# A nanobody on a helical face: reading one interface side chain by side chain

One glutamate gives this site its character. It sits on a target helix among leucine, histidine and phenylalanine, so a binder must satisfy a negative charge and cover greasy surface in the same small area. The target is an HTH cro/C1-type domain-containing protein from Cyanobacteriota, and the binder is a nanobody. The structures and binding effects described here are all computer predictions; nothing has been measured.

Target sequence: MTLTFDQTKYSQLLMETLPQVIDSEREYERLLAVVEQLHFKSDRTPEEKKLYQLLVTLVELYETEHYPMPEAAPHEILQHIMASSGTRQADLIGILGSSGVVSEVVNGKRAISKSQAKVLADRFKVSPDLFL

Starting nanobody, the first template: QVQLVESGGGLAKPGGSLRLSCVATGTIISRFFSGWYRQAPGKDRELVAEITISGLTYYADSVKGRFTISRDDAKNAVYLQMSDLKSEDTAVYYCNIPRIGALLGLGGGLDYWGQGTRVTVSS

Here is the predicted structure of the unmutated complex.
Amino acid sequence: MTLTFDQTKYSQLLMETLPQVIDSEREYERLLAVVEQLHFKSDRTPEEKKLYQLLVTLVELYETEHYPMPEAAPHEILQHIMASSGTRQADLIGILGSSGVVSEVVNGKRAISKSQAKVLADRFKVSPDLFL
Amino acid sequence: QVQLVESGGGLAKPGGSLRLSCVATGTIISRFFSGWYRQAPGKDRELVAEITISGLTYYADSVKGRFTISRDDAKNAVYLQMSDLKSEDTAVYYCNIPRIGALLGLGGGLDYWGQGTRVTVSS
């Protein structure tokens, strides 16, 4: 056998990585970064393959609990686009309505109307279907 | 309901360029790995390019240096910029977002695929 699993090498990887059940966003981001690096590594050792499997499993558990898959509500998509573009609720006052209307729409207490979806689409240069 | 809508395909000449777009509705695309696959007539679907949640990118050897994948979180979209097109790039191109568990090759997760956009490269 030219390549065999080495328990000492695996133990060192575990000590360097410190994998645990993920209970915070910071820990999620840390272990996700390790998963992404191993995912594209073409010359993974048997020990790295085992670590990759463990980490994907741990990351998936966290994602299942904290990121309901696959659906997002229109207001959640709006919040995401706002965060990604640096748009604050104040920037939407007068465009969607009063500050109260904007707050209710962004927080999902009020459905996004077709006319509001069109205005948002024009502002963000996306399809209005994202908000409906 | 999650939908992926591809656009930007069409007819191109060798050496030309096209930009494919994949817009997600009903989900937030940056929460997933996402990628482009293609299927030429009579061949299996193959991975062309992939982008991770954090933005790391991968390319098939046949397209390295010619194609660029990117993601625009403000538009909930993934793009494939294709340059220096060759006749062998002729295929239907599909956008895909796999669940992270699908990366283990064990299946069992939801995969989302678009309807495909046709790219034809001819002299």

Residues are numbered sequentially along each chain, not by an antibody scheme.

## CDR2 and CDR1 around E36

The glutamate is the target's E36. In the starting model, the binder's T52, I53 and S54 all hydrogen-bond to it, I53 through its backbone. Nearby, F33 and E50 reach the target's H39, while CDR3 covers the helix carrying V56, V59, E60 and E63.

The first variant is I28H/T52L/L56Y. In the template, I28 rests against the target's A72 and H80, T52 hydrogen-bonds to E36 and lies against E36 and F40, and L56 only grazes those two. The variant is predicted to impair binding. The model gives no reliable placement, so there are no new contacts to read. Crowding from the bulkier L52 and Y56 is one possible reason, but the three swaps cannot be separated.

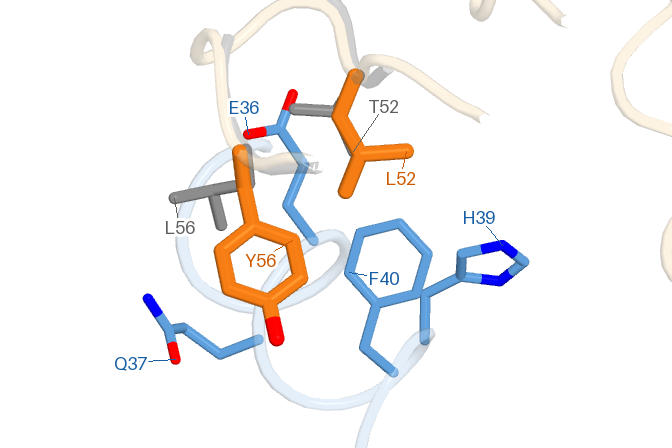
The swaps T52L and L56Y laid onto the earlier design's pose, with old side chains gray, new ones orange and target residues E36, Q37, H39 and F40 blue. Dashes in these pictures mark polar contacts in a single prediction; the discussion ignores those that don't recur across predictions.

Next comes I53L/S54D/I100V. I53 sits on the target's L32 and makes its backbone hydrogen bond to E36; S54 bonds to E36 through both backbone and side chain; I100 covers V59, E60 and E63. This variant, too, is predicted to impair binding, again without a trustworthy pose. D54 would put a second negative charge beside E36, a plausible source of repulsion, though its partners may contribute.

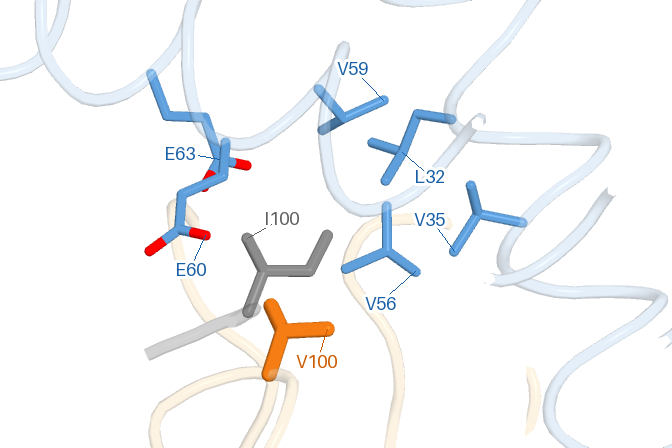
The swap I100V laid onto the earlier design's pose, near target residues L32, V35, V56, V59, E60 and E63.

F33Y/S54T makes smaller changes. F33 lies against E36 and H39, and S54 holds its two hydrogen bonds to E36. The complex is predicted to be destabilized, and the interface cannot be modelled dependably. Y33 adds a polar hydroxyl to a ring used for packing, which may be costly here, but the pair does not isolate it.

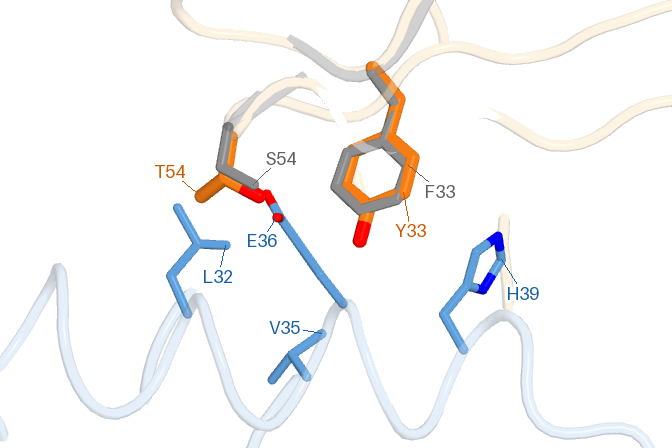
The swaps F33Y and S54T laid onto the earlier design's pose, near target residues L32, V35, E36 and H39.

T52A is a single swap, so its effect can be assigned. T52 has its hydrogen bond to E36 and its packing against E36 and F40. The variant is predicted to improve binding, and the template now carries A52. The hydrogen bond is gone, but A52 still lies against both residues. Elsewhere, F32 reaches P70, F33 reaches F40 and N76 reaches L130. A small side chain probably lets the surfaces settle closer together, which may repay the lost bond.

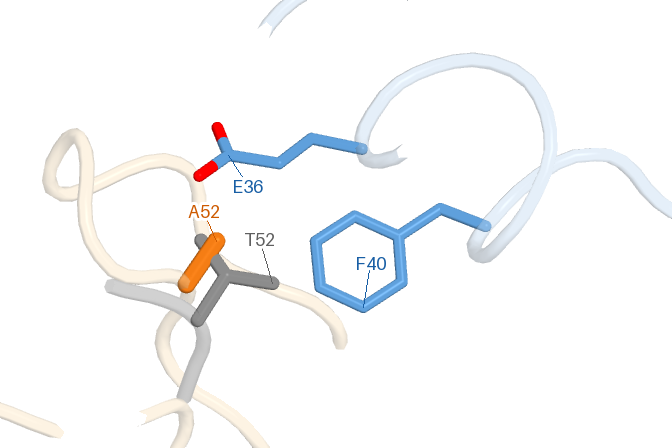
The swap T52A beside target residues E36 and F40.

## CDR1 at the Y67–P70 loop

F32Y is another single swap. F32 rests on P70, in a target loop. The variant is predicted to impair binding severely, and no dependable pose emerges. The only addition is a hydroxyl, which may suit the nonpolar surroundings of M69 and P70 poorly. Even so, one modest contact does not explain so large a drop.

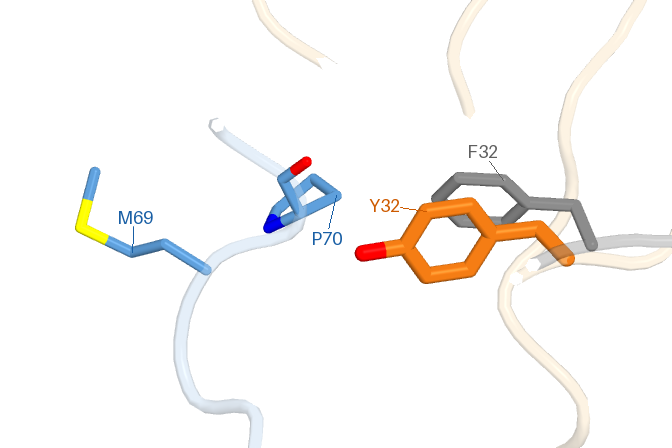
The swap F32Y beside target residues M69 and P70.

R31T/I100L joins this loop to the CDR3 side. R31 lies along the target's Y67, and I100 covers V59, E60 and E63. The complex is predicted to be destabilized, with no interface clear enough to interpret. T31 is shorter and may lose its hold on Y67; L100 stays nonpolar but differs in shape. Which swap matters more is unknown.

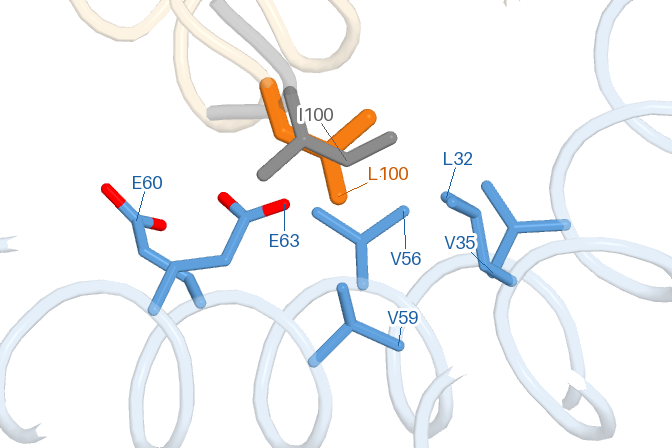
The swap I100L near target residues L32, V35, V56, V59, E60 and E63.

## CDR3 on the V56–E63 helix

S54T/G55R/I100V revisits two positions. S54 makes its paired hydrogen bonds to E36, G55 has no lasting target contact, and I100 covers V59, E60 and E63. Together the swaps are predicted to improve binding, and all three enter the template. T54 keeps both hydrogen bonds and also packs against E36. R55 still touches nothing consistently, while V100 meets V56, V59 and E63. Around them, L56 reaches Q37, the R99 side chain hydrogen-bonds to the backbone of E63, and G101 makes a backbone hydrogen bond to E60. T54's extra methyl group may help by adding packing at no polar cost. S54T and I100V each sat in a weaker variant earlier, a reminder that a swap should not be judged by its company.

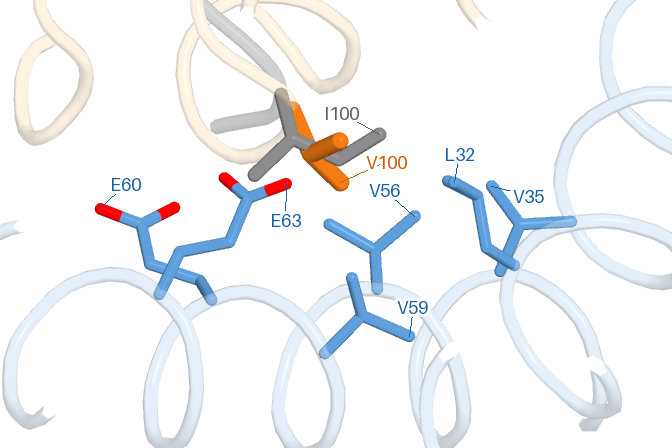
The swap I100V near target residues L32, V35, V56, V59, E60 and E63.

T57I/P98R follows. T57 only brushes F40, and P98 makes no lasting contact. The pair is predicted to stabilize the complex, so I57 and R98 join the template. The direct changes are small: I57 still just brushes F40, and R98 skims H39. T54 now also lies on L32, while Y112 loses its packing on P70. Nonpolar I57 may suit F40 better than threonine does, but the contacts account for little of the gain.

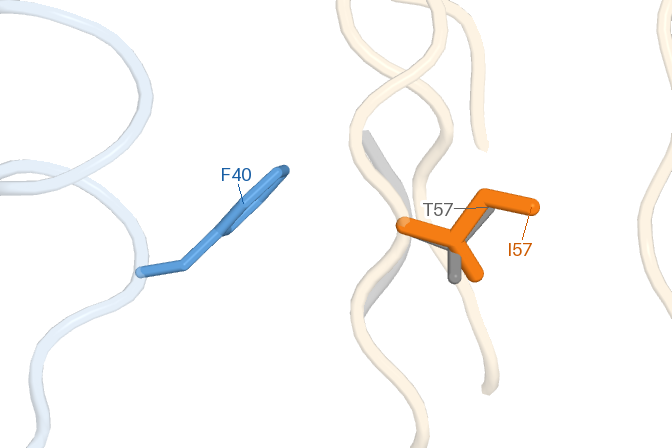
The swap T57I beside target residue F40.

In L103I/Y112R, L103 packs against H39 and Y112 lightly touches P70. The variant is predicted to impair binding, and the template stays as it was. I103 keeps H39, but R112 has no lasting contact. L106 gains E60, while V23 loses L130 and R31 loses Y67. Trading an aromatic ring for a charge near P70 may hurt, though the swaps are not separated.

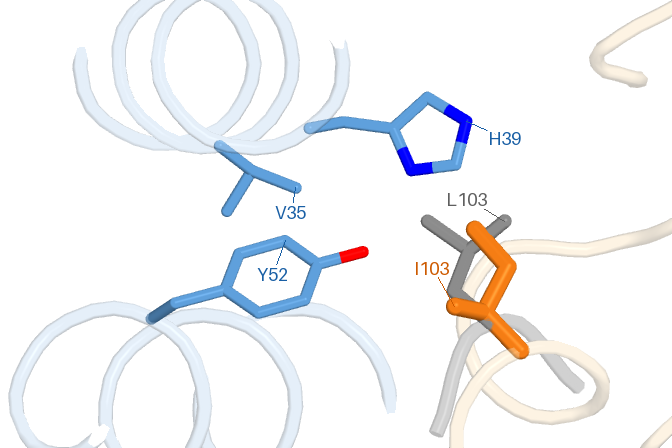
The swap L103I near target residues V35, H39 and Y52.

## The H80 edge

S30R/Y58D/G101I spreads its changes widely. S30 barely meets the target's H80, Y58 lies on F40, and G101 lightly touches E60. Predicted binding is essentially unchanged, and the template is kept. R30 now packs against H80, D58 still meets F40, I101 covers E60, and R99 forms a salt bridge with E60; V2 loses E71. Gains and losses may cancel, but the contacts cannot show how.

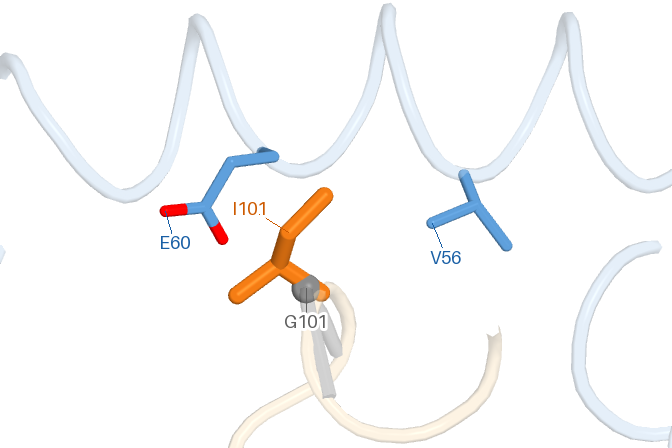
The swap G101I beside target residues V56 and E60.

S30N tests that edge alone, starting from the same light touch on H80. It is predicted to leave binding about where it was, so S30 remains. N30 packs more fully against H80, yet V2 again loses E71. At this rim, one small contact may simply replace another.

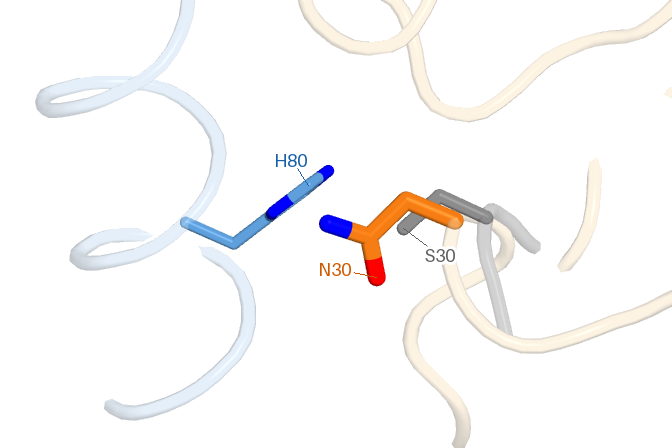
The swap S30N beside target residue H80.

## CDR2 and CDR3 around E36 and H39

E50L/I53Y changes two central residues. E50 hydrogen-bonds to H39 and lies against F40; I53 covers L32 and makes its backbone hydrogen bond to E36. The complex is predicted to be strongly destabilized, and the template is unchanged. L50 keeps F40 but loses the bond to H39. Y53 keeps its old contacts and adds a hydrogen bond to E63, while R31 loses Y67 and T54 loses L32. Leucine cannot replace E50's polar link, a likely part of the cost, though Y53 may share the blame.

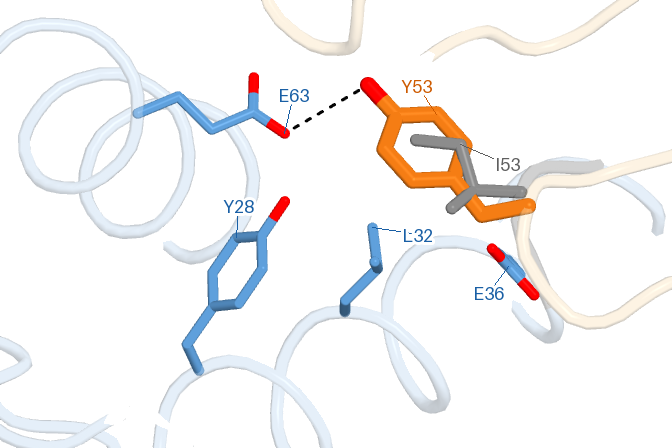
The swap I53Y near target residues Y28, L32, E36 and E63.

F33Y/A52T/L103G touches three packing positions. F33 meets E36, H39 and F40; A52 meets E36 and F40; L103 meets H39. Binding is predicted to be impaired by a wide margin, so none of the swaps is kept. Y33 retains only E36, T52 grazes E36, and G103 touches nothing consistently. I53 loses both L32 and its bond to E36, and R31 shifts from Y67 to P68; L106 gains V56. Glycine has no side chain to cover H39, which probably contributes, but the loss belongs to the trio.

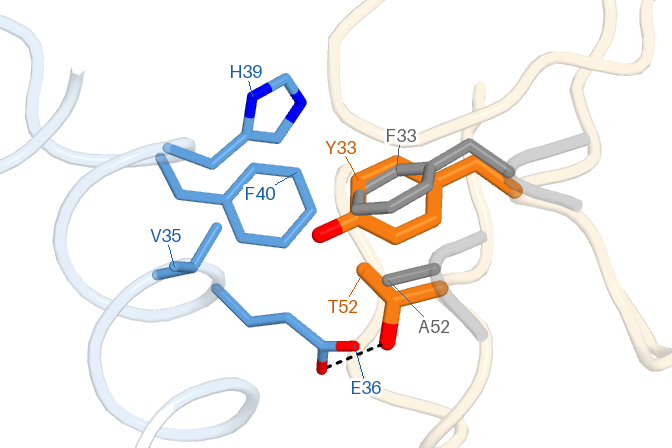
The swaps F33Y and A52T near target residues V35, E36, H39 and F40.

## The Y52–V56 patch

F32M/L104I works on nonpolar side chains. F32 only skims P70, while L104 lies across the target's Y52, Q53 and V56. The variant is predicted to improve binding, and M32 and I104 enter the template. M32 has no lasting contact, I104 holds the same three residues, and V2 loses E71. Both swaps preserve nonpolar character, but the contacts do not explain the gain.

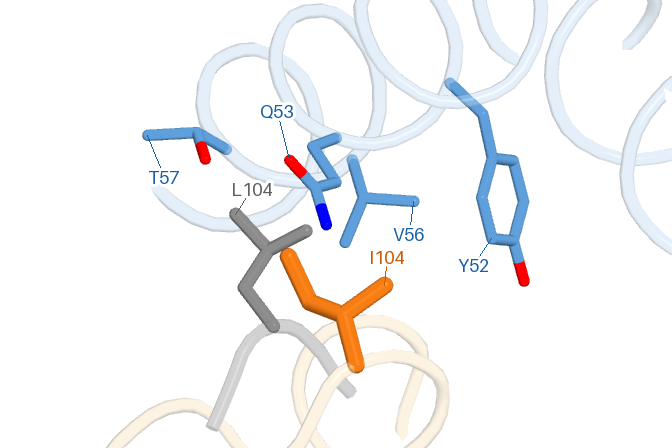
The swap L104I near target residues Y52, Q53, V56 and T57.

V100Y/L106Y brings in two large aromatics. V100 covers V56, V59, E60 and E63, and L106 lies on E60. The complex is predicted to be much less stable, and the template stands. Y100 meets L32, V35, E36, H39 and V56 and hydrogen-bonds to E36; Y106 meets T57 and E60. Yet F33 loses E36, L103 loses H39, and G101 loses its backbone bond to E60. The bulk probably displaces neighbours, so a longer contact list does not mean a better predicted interface.

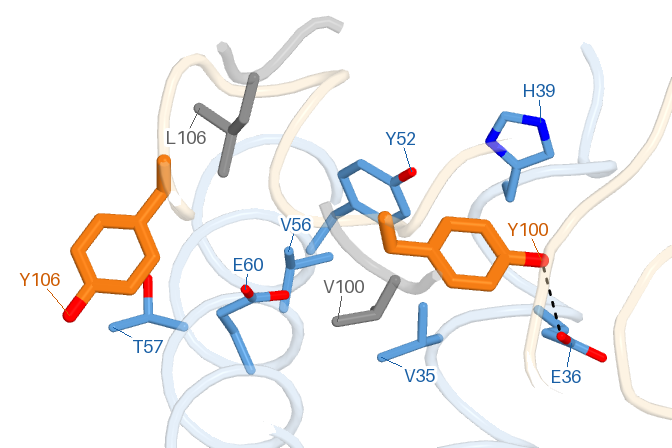
The swaps V100Y and L106Y near target residues V35, E36, H39, Y52, V56, T57 and E60.

## The E60 and M69 flanks

In G101Y/L110K, G101 gives a backbone hydrogen bond to E60 and L110 packs on M69. The pair is predicted to impair binding, and the template keeps G101 and L110. Y101 lies against E60 without the hydrogen bond, and K110 finds no lasting contact. A charged lysine is a poor substitute for leucine against M69, a possible factor alongside Y101.

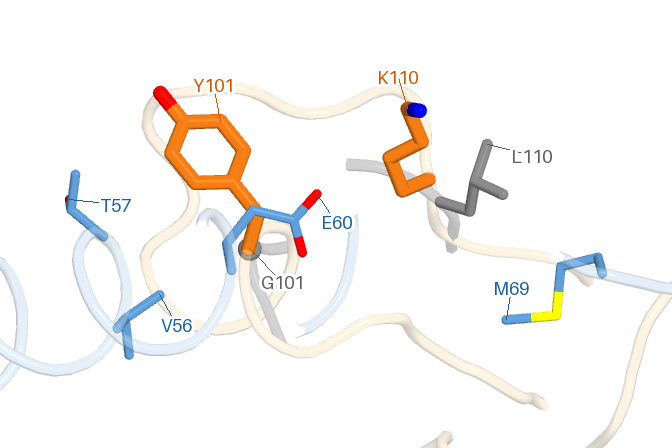
The swaps G101Y and L110K near target residues V56, T57, E60 and M69.

T27D/L56A trims the rim. T27 lightly touches M69, P70 and A72; L56 covers E36, Q37 and F40. Predicted binding is about the same, and the template does not change. D27 loses its touches, and A56 keeps only F40. I28 gains M69 and P70, while T25 loses L130. The new I28 packing may offset what is lost.

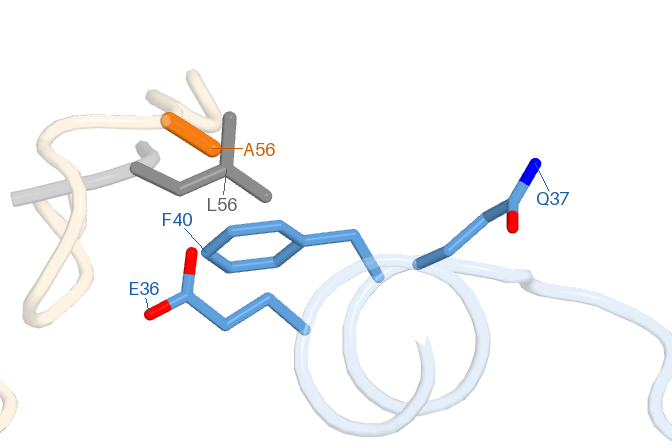
The swap L56A near target residues E36, Q37 and F40.

## The assembled interface

The best design is therefore the template carrying F32M, T52A, S54T, G55R, T57I, P98R, I100V and L104I. It is predicted to bind far better than the starting nanobody, and its modelled interface is well defined. R99 now both hydrogen-bonds to the backbone of E63 and forms a salt bridge with E63.

Best design: QVQLVESGGGLAKPGGSLRLSCVATGTIISRMFSGWYRQAPGKDRELVAEIAITRLIYYADSVKGRFTISRDDAKNAVYLQMSDLKSEDTAVYYCNIRRVGALIGLGGGLDYWGQGTRVTVSS

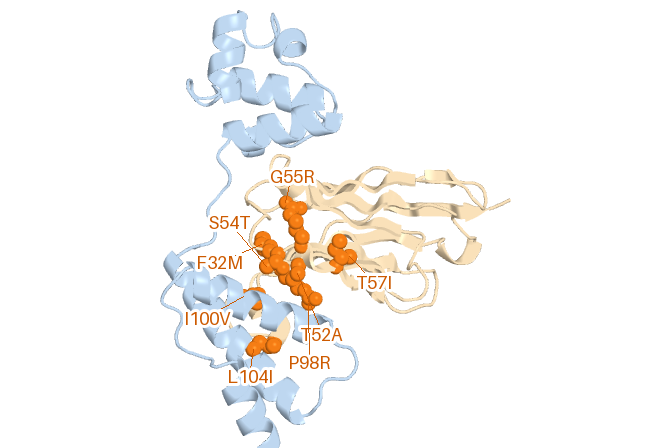
The whole final complex, with the target pale blue, the binder pale orange and the side chains that differ from the start shown as orange spheres.

## What this target wants from a binder

The predictions favor a compact CDR2 over E36 and F40. Position 52 wants a small nonpolar side chain: alanine alone helps, while leucine and threonine appear only in weaker combinations. Position 54 favors threonine, which satisfies E36 and still packs; aspartate is a doubtful choice beside that charge. Keep I53 and E50, since variants changing them do poorly, though never in isolation.

Around H39, the predictions favor F33 and L103. Tyrosine at 33 appears twice in weaker variants, always with partners. At 32, tyrosine is clearly disfavored, whereas methionine belongs to an improved pair.

On the V56–E63 helix, CDR3 does best with modest nonpolar side chains: valine at 100 and isoleucine at 104. Avoid tyrosine at 100 and 106 together. R99 suits acidic E63, and G101 offers a backbone bond to E60, although isoleucine there sits in a neutral variant. L110 is the safer choice facing M69.

The rim is more forgiving. Swaps at 30 are close to neutral, as are the combinations altering 27, 56 and 58. The predictions favor spending design effort on the centre: fill it without crowding, match its charges, and judge each side chain by what its neighbours keep.